# Helical minibinder variants against RimM

The target was RimM, a ribosome maturation factor from a Latescibacteria bacterium. The site lay on a few strands and their adjoining loops, where hydrophobic side chains sat among charged ones. The starting design, a 63-residue minibinder, met it with its first two helices.

Target sequence: MEKRGSPGGTREGRNRGGVTSWFSIGRITRPLGIRGAVRVLPETDSPERFLGLERAFLGRDESELREAEIAWAKVRERDVVVKFVGVDSPEQAEELRELRIWVPREEALPLEEDSYYIPDLLGMEVVTEEGEFLGTLEDVWTLPANDVYVVRRGRRELLLPATAEVVREVDLEARRIVVRLLEGLEWS

Starting design: SEEDRILSEYLEILEYAYARFGKKDIQKVRQAINMAKAFIKWMFGGESYAMKAIEEREKEYLQ

Predicted structure:
């Protein structure tokens, strides 16, 4: 599953250095059933992320969030069903109507391994696992399954598939990408 | 199988490279093919059916 920059326009919520940013991943639309589950309209390109989520934050906006533990989730064709721990009746579920489900940026990033916004990656230093400098990330070929990193050093360039076997670490703070360089890869 | 899936992903890369560079910079297509061969060989060996599929695509694109 490949991810790219946000669809349709400018992302809100500029990062403010050390301040947690919150991302809405869905909006609770109504109760479902008699045991407190709710229907959620996804606000994420990857609704499957709900399936492993153990906790999230609820609020109409990010100014007053409260933590909620997730008992289970189920992805359906057009929505997601979520059961929160402690929300056990339709009346309790009704109180959640129109709240959004939020996650901190840090938790979103670790949950989507190998998923990065391409503008954040361009210009980062690319090094081997042994610390050898290979070049800088000049371009990314975007494809449905796996992207290809184009690494440039001077007049030469190297193509690397952006897979877990090759890309071992992406450090956005240090602006460094650590890769495994396999025998047989050739500079052009 | 996993080999089939991974092969399909690399063939997608080669199709992209050929569509974008095949008439303007055939050496970029060669570079993409060589990358695919290196990783398929590392994962599945030089005699795998995935390697053979890459080699047939190479013949098609580089004639």
């Amino acid at each position: 599953m490949e991810k790219r920059g946000s669809p349709g326009g400018t992302r809100e919520g500029r990062n403010r250095g050390g301040v947690t940013s919150w991302f809405s991943i869905g909006r609770i639309t109504r109760p479902l059933g008699i045991r407190g589950a709710v229907r959620v309209l996804p606000e994420t390109d990857s609704p499957e992320r709900f399936l492993g989520l153990e906790r999230a934050f609820l609020g109409r906006d990010e100014s007053e969030l409260r933590e909620a533990e997730i008992a289970w989730a189920k992805v359906r064709e057009r929505d997601v069903v979520v059961k929160f721990v402690g929300v056990d009746s339709p009346e309790q579920a009704e109180e959640l109507r129109e709240l959004r489900i939020w996650v901190p940026r840090e938790e979103a990033l670790p949950l989507e391994e190998d998923s990065y916004y391409i503008p954040d990656l361009l210009g980062m230093e690319v090094v081997t696992e042994e610390g050898e400098f290979l070049g800088t990330l000049e371009d990314v070929w975007t494809l449905p399954a796996n992207d290809v990193y184009v690494v440039r050093r001077g007049r030469r360039e190297l193509l690397l598939p952006a897979t877990a076997e090759v890309v071992r670490e992406v450090d956005l703070e240090a602006r460094r990408i650590v890769v495994r360089l396999l025998e047989g890869l050739e500079w052009s | 199988s996993e080999e089939d899936r991974i092969l399909s992903e690399y063939l997608e890369i080669l199709e992209y490279a050929y569509a974008r560079f095949g008439k303007k910079d055939i050496q970029k297509v060669r570079q993409a093919i060589n990358m695919a061969k290196a990783f398929i060989k590392w994962m599945f060996g030089g005699e795998s059916y995935a390697m053979k599929a890459i080699e047939e695509r190479e013949k098609e694109y580089l004639q």

All structures and binding outcomes here were computed predictions rather than experimental measurements. Each variant was built on and compared with the working design, the best one so far. Mutations were always in the binder, and residues numbered above 63 belong to the target.

## Polar contacts along the site

L7A and W42Y came first. Binder Leu7 had no lasting target contact, while Trp42 rested on Glu165, Arg180 and Leu182. Given these mutations, the model expected improved binding, and the variant became the working design.

Tyr42 kept Glu165 and Leu182 and hydrogen-bonded to Arg180, while Ala7 stayed clear of the target. Binder Asn34 gained backbone hydrogen bonds to Gly184 and Glu186, although Glu12 lost one to Ala145. The smaller ring may have let helix 2 settle better, but neither mutation was tested alone.

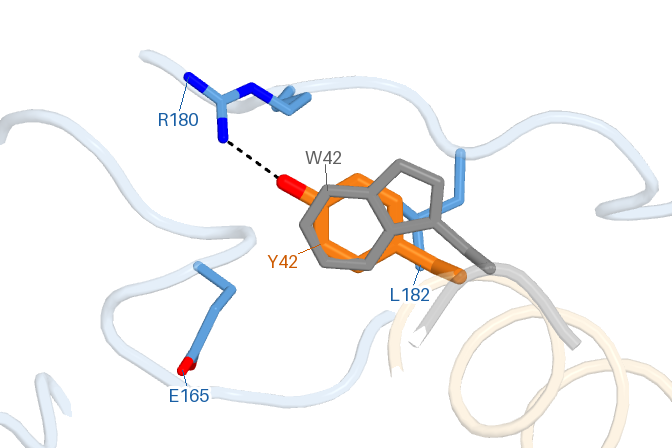
W42Y beside Glu165, Arg180 and Leu182, with the old side chain gray, the new one orange and target residues blue. Only one of the repeated predictions is pictured each time, with dashes for its possible hydrogen bonds; only those that persist from model to model count as bonds in the text.

E9D and Q31N shortened two side chains. Glu9 had touched Ala145 and hydrogen-bonded to Asn146; Gln31 had bonded to the Glu157 backbone and touched Leu159 and Ser188. Predicted binding showed a loss relative to the working design. Asp9 missed Asn146, Asn31 still bonded to Glu157 but missed Ser188, and binder Asn34 lost its contacts. Both replacements probably lacked reach.

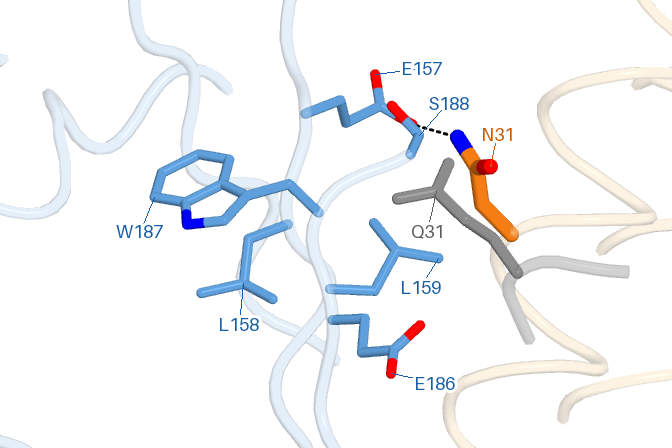
Q31N near Glu157, Leu159 and Ser188.

## The Trp141 and Leu143 surface

I13V and Y16L altered Ile13, which packed against Leu143 and Val148, and Tyr16, which lay on Trp141 and Leu143. Predicted affinity dropped sharply. Each new residue reached only Leu143, suggesting that the smaller side chains left this hydrophobic surface underfilled.

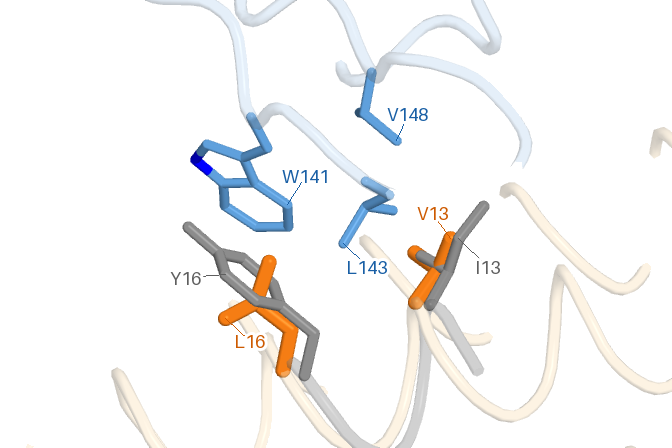
I13V and Y16L with Trp141, Leu143 and Val148.

Y16H replaced the same tyrosine, and F39L removed a ring that spanned Pro161, Glu165, Val166 and Leu182. Set against the working design, this variant was a much weaker binder in the model. His16 kept only Leu143 and Leu39 only Leu182. Either position, or both, apparently needed a broader aromatic face.

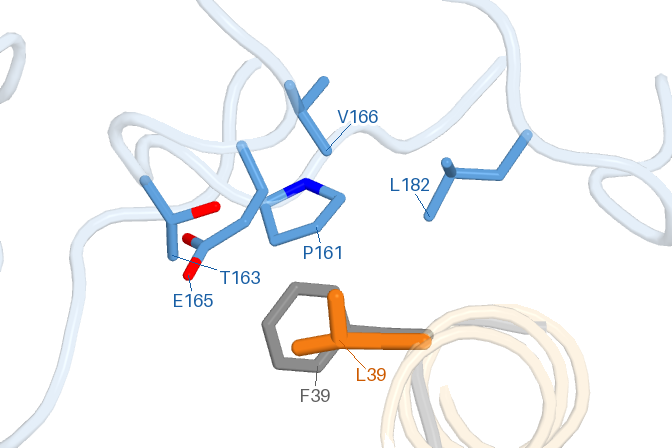
F39L among Pro161, Glu165, Val166 and Leu182.

## Helix 2 against Leu185

M35Q and A38M changed two neighbors on helix 2. Met35 had nestled among Val148, Leu159, Leu160, Pro161 and Leu185, and Ala38 had touched Leu185. The variant seemed, computationally, to bind far less strongly, and no reliable complex emerged. Burying a polar amide among those hydrophobic groups was probably costly, and methionine may have crowded position 38.

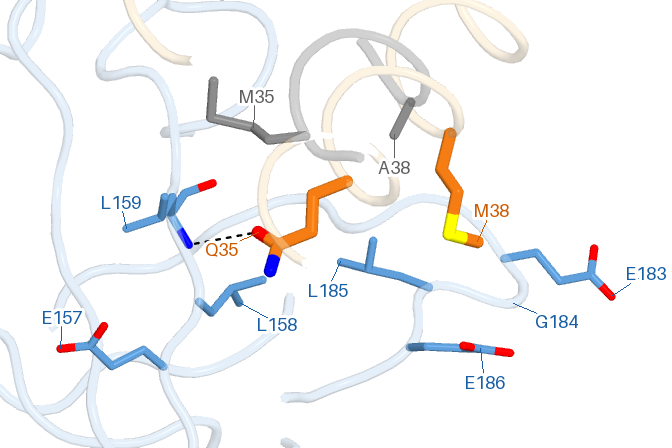
M35Q and A38M near Leu159 and Leu185.

Y16M and A38F replaced the tyrosine on Trp141 and Leu143 and the alanine on Leu185. The model expected greatly diminished binding and could not place the binder with confidence. Losing the large ring at 16 or forcing one in at 38 could each have been responsible.

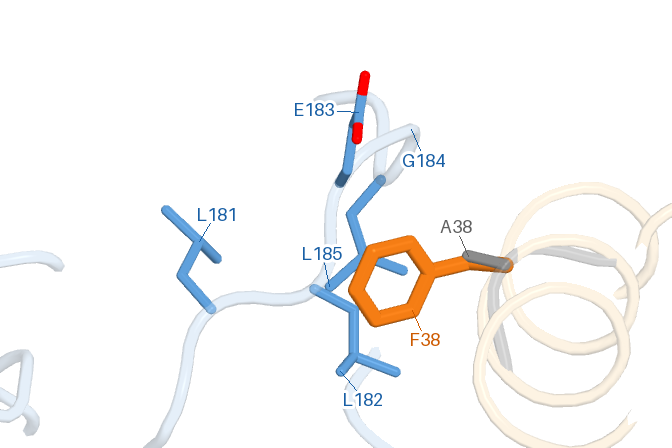
A38F near Leu182 and Leu185, with the variant laid onto the working design's pose.

E9Q neutralized the glutamate beside Ala145 and Asn146, while A38R put a long, charged side chain at the Leu185 contact. The computed result was a large loss. Gln9 kept the hydrogen bond to Asn146, but Arg38 lay against Glu186 instead of Leu185, and binder Asn34 lost Gly184 and Leu185. Arginine may have been too bulky for the helix to sit closely against this loop.

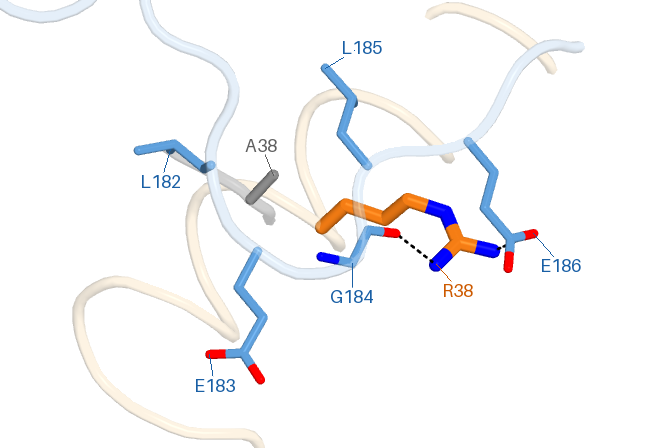
A38R beside Leu185 and Glu186.

## The outer edge of helix 1

E9R and E12K reversed two charges. Glu9 had bonded to Asn146, whereas Glu12 only grazed Leu143 and Pro144. Predicted affinity fell. Arg9 touched Ala145 without the hydrogen bond, and Lys12 found no steady partner. The missing bond may have contributed, though the charge changes could also have mattered.

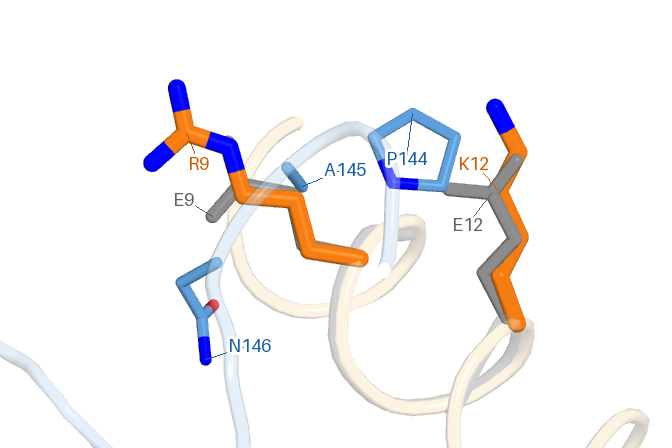
E9R and E12K near Pro144, Ala145 and Asn146.

Y16W enlarged the ring on Trp141 and Leu143, and R20L replaced an arginine that only brushed Asp139 and Trp141. The variant was a roughly equivalent binder in the model and was not adopted. Trp16 kept Leu143 and traded Trp141 for the target's Leu41, Arg78 and Asp79; binder Leu20 also reached that leucine. The new packing plausibly offset what was lost.

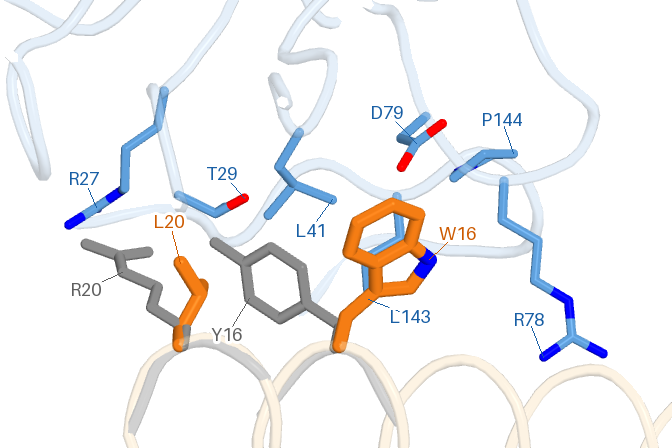
Y16W and R20L near the target's Leu41, Arg78, Asp79 and Leu143, with the old binder laid onto the new pose.

## The strands and their flanking loops

K28Y was paired with M35Q. Lys28 had lain along Trp141 and formed a salt bridge with Glu157, and Met35 had filled the hydrophobic patch around Leu159. The variant appeared to bind far less strongly in the prediction, with no dependable pose. Tyrosine could not supply the salt bridge, but glutamine at 35 again offered another explanation.

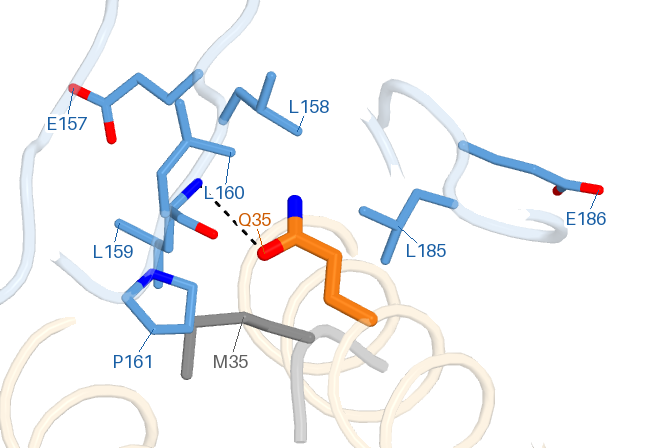
M35Q among Leu159, Leu160, Pro161 and Leu185.

A32L enlarged an alanine that sat against Trp141, and Y42K removed the ring contacting Glu165, Arg180 and Leu182. Expected binding was severely diminished, and the binder's placement was uncertain. Leucine may have clashed with Trp141, while lysine offered no flat face and would have brought positive charge near Arg180.

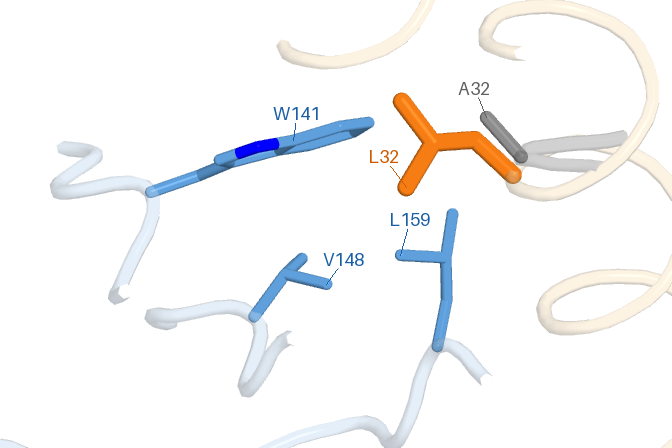
A32L with Trp141, Val148 and Leu159, the variant laid onto the working design's pose.

E9L and R20L replaced the hydrogen-bond partner of Asn146 and the arginine skimming Asp139 and Trp141. Modelled binding suffered a large loss. Leu9 touched Ala145 and Asn146 but could not hydrogen-bond, and Leu20 made no lasting contact. Binder Ile13, Tyr16 and Phe39 lost Val148, Trp141 and Pro161, respectively. Since R20L had been tolerated alongside Y16W, E9L was the likelier cause, unless tryptophan had compensated earlier.

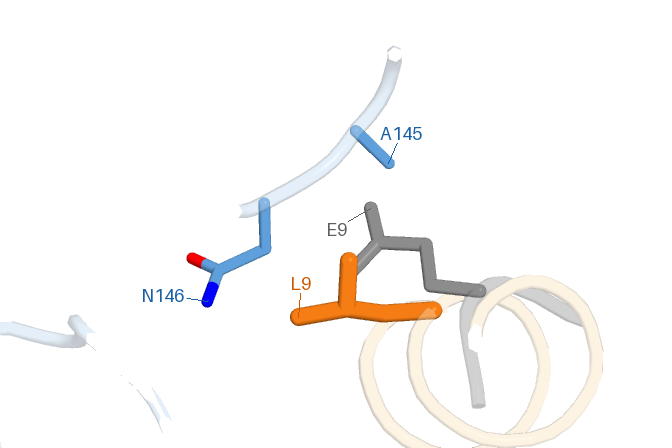
E9L beside Ala145 and Asn146.

E12L changed the glutamate grazing Leu143 and Pro144, and A38R again replaced the alanine on Leu185. Predicted affinity fell steeply, and no convincing complex formed. With position 12 so lightly engaged, crowding at 38 was the more plausible cause.

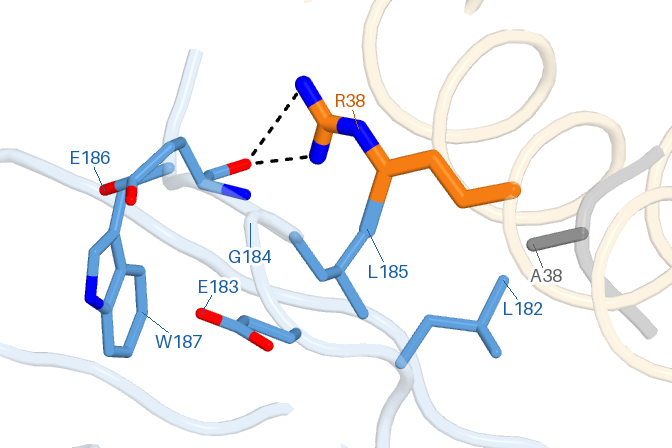
A38R along the loop from Leu182 to Trp187.

Y10L and Q31M altered Tyr10, which touched Pro161, and Gln31, which bonded to the Glu157 backbone and touched Leu159 and Ser188. This variant was a stronger predicted binder and became the working design.

Met31 gave up the hydrogen bond but packed along Glu157, Leu158, Leu159 and Ser188. Leu10 left Pro161 for the target's Met1, and binder Ala38, Phe39 and Tyr42 added packing contacts. A long nonpolar side chain probably suited the strand, although the mutations' effects were not separated.

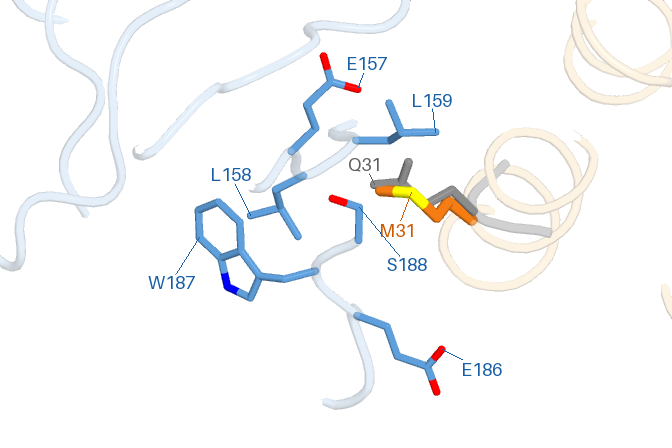
Q31M along Glu157, Leu158, Leu159 and Ser188.

## Around Leu182 and Pro161

R30F changed an arginine with no persistent target contact, and A38G removed the methyl group now touching Leu182 and Leu185. The variant seemed to bind far less strongly in the model. Phe30 made no steady contact, Gly38 merely grazed Glu183 and Gly184, and binder Asn34 lost its hold on the loop. Glycine probably left a gap and may have loosened the helix.

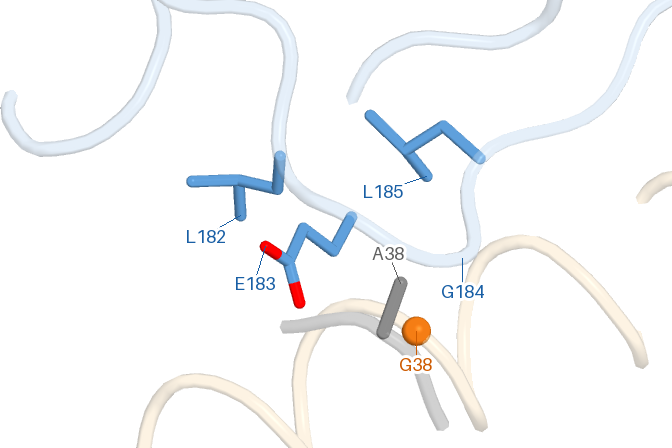
A38G near Leu182, Glu183, Gly184 and Leu185.

I33V trimmed a residue away from the interface, and Y42F removed the hydroxyl from the ring that packed on Glu165, Arg180 and Leu182 and bonded to Arg180. The model expected essentially unaltered binding, so the working design stayed. Val33 remained out of contact, and Phe42 kept the packing without the bond. The ring therefore seemed to matter more than its hydroxyl.

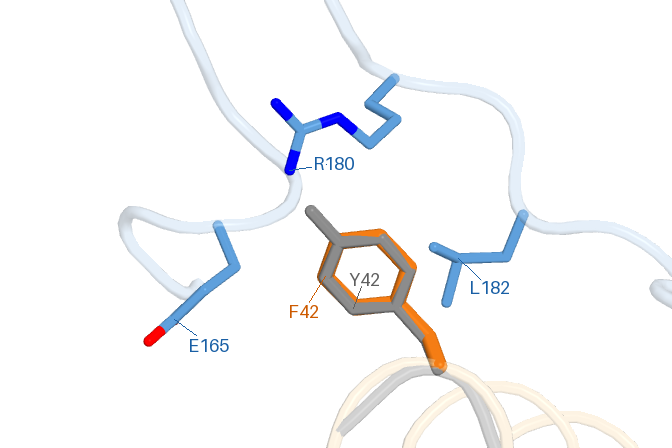
Y42F with Glu165, Arg180 and Leu182.

E2Y and L10F replaced Glu2, which had no steady partner, and Leu10, which touched the target's Met1. The computed result was a gain, and both were carried forward. Phe10 packed against Pro161 and Thr163, while Tyr2 only brushed Glu165; binder Ala38 lost Leu182. Aromatic rings often stack well on proline, making Phe10 the likelier contributor, though this was not isolated.

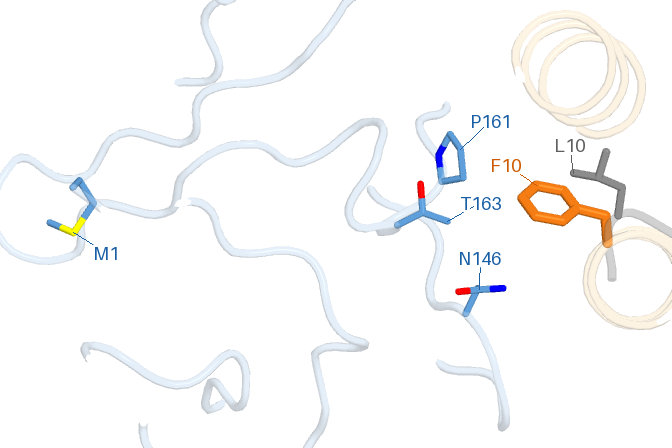
L10F with the target's Met1, Pro161 and Thr163.

F39Y added a hydroxyl to the ring contacting Pro161, Thr163, Glu165, Val166 and Leu182, and Y49P changed a helix 3 residue off the interface. Predicted affinity was about level, and neither mutation was kept. Tyr39 preserved the packing and hydrogen-bonded to Thr163, while Pro49 made no steady contact. The new bond may only have repaid the cost of removing water from the hydroxyl.

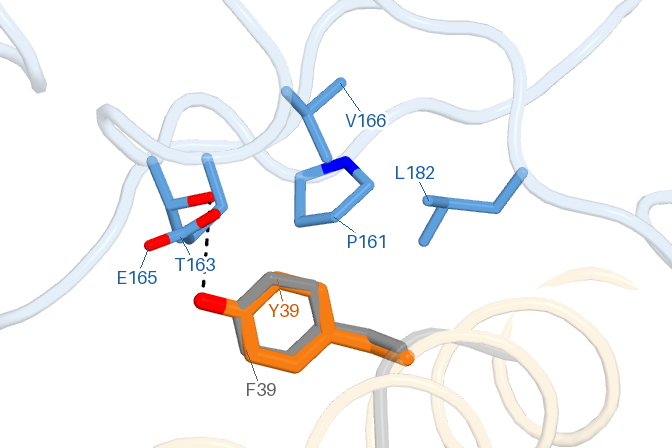
F39Y among Pro161, Thr163, Glu165, Val166 and Leu182.

## The interface as a whole

The best design carried E2Y, L7A, Y10F, Q31M and W42Y. Its predicted binding was far better than the starting design's, and its interface was modelled with confidence.

Final design: SYEDRIASEFLEILEYAYARFGKKDIQKVRMAINMAKAFIKYMFGGESYAMKAIEEREKEYLQ

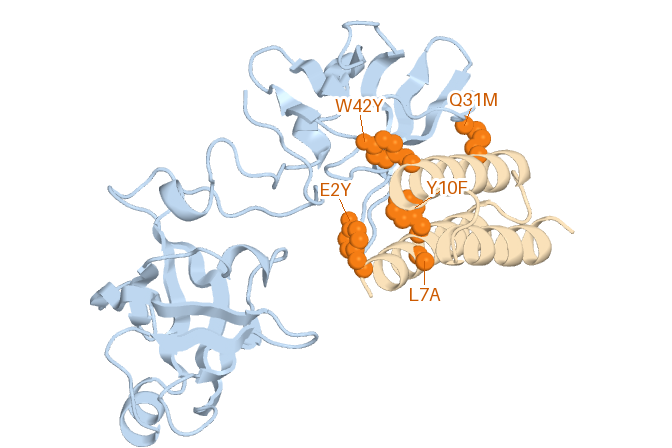
The final complex, with the target pale blue, the binder pale orange and side chains differing from the start as orange spheres.

Because mutations came in pairs, preferences at single positions remained inferences. The predictions favored a hydrophobic center, with binder Met35 among Val148, Leu159, Pro161 and Leu185, Ile13 on Leu143 and Val148, and Met31 along the Glu157 strand. Around it they favored aromatic rings: phenylalanine at 10, tyrosine or tryptophan at 16, and phenylalanine or tyrosine at 39 and 42. Alanine suited the close approaches at 32 and 38. The best design also retained polar links from binder Glu9 to Asn146, Lys28 to Glu157, and Asn34 to the Gly184 and Glu186 backbone.

The predictions argued against a polar residue at 35, smaller side chains at 13, 16 or 39, lysine at 42, added bulk at 32, and every tested replacement of Glu9 or Ala38. Hydroxyl-mediated bonds at 39 and 42 offered little predicted benefit beyond the packing of the rings themselves.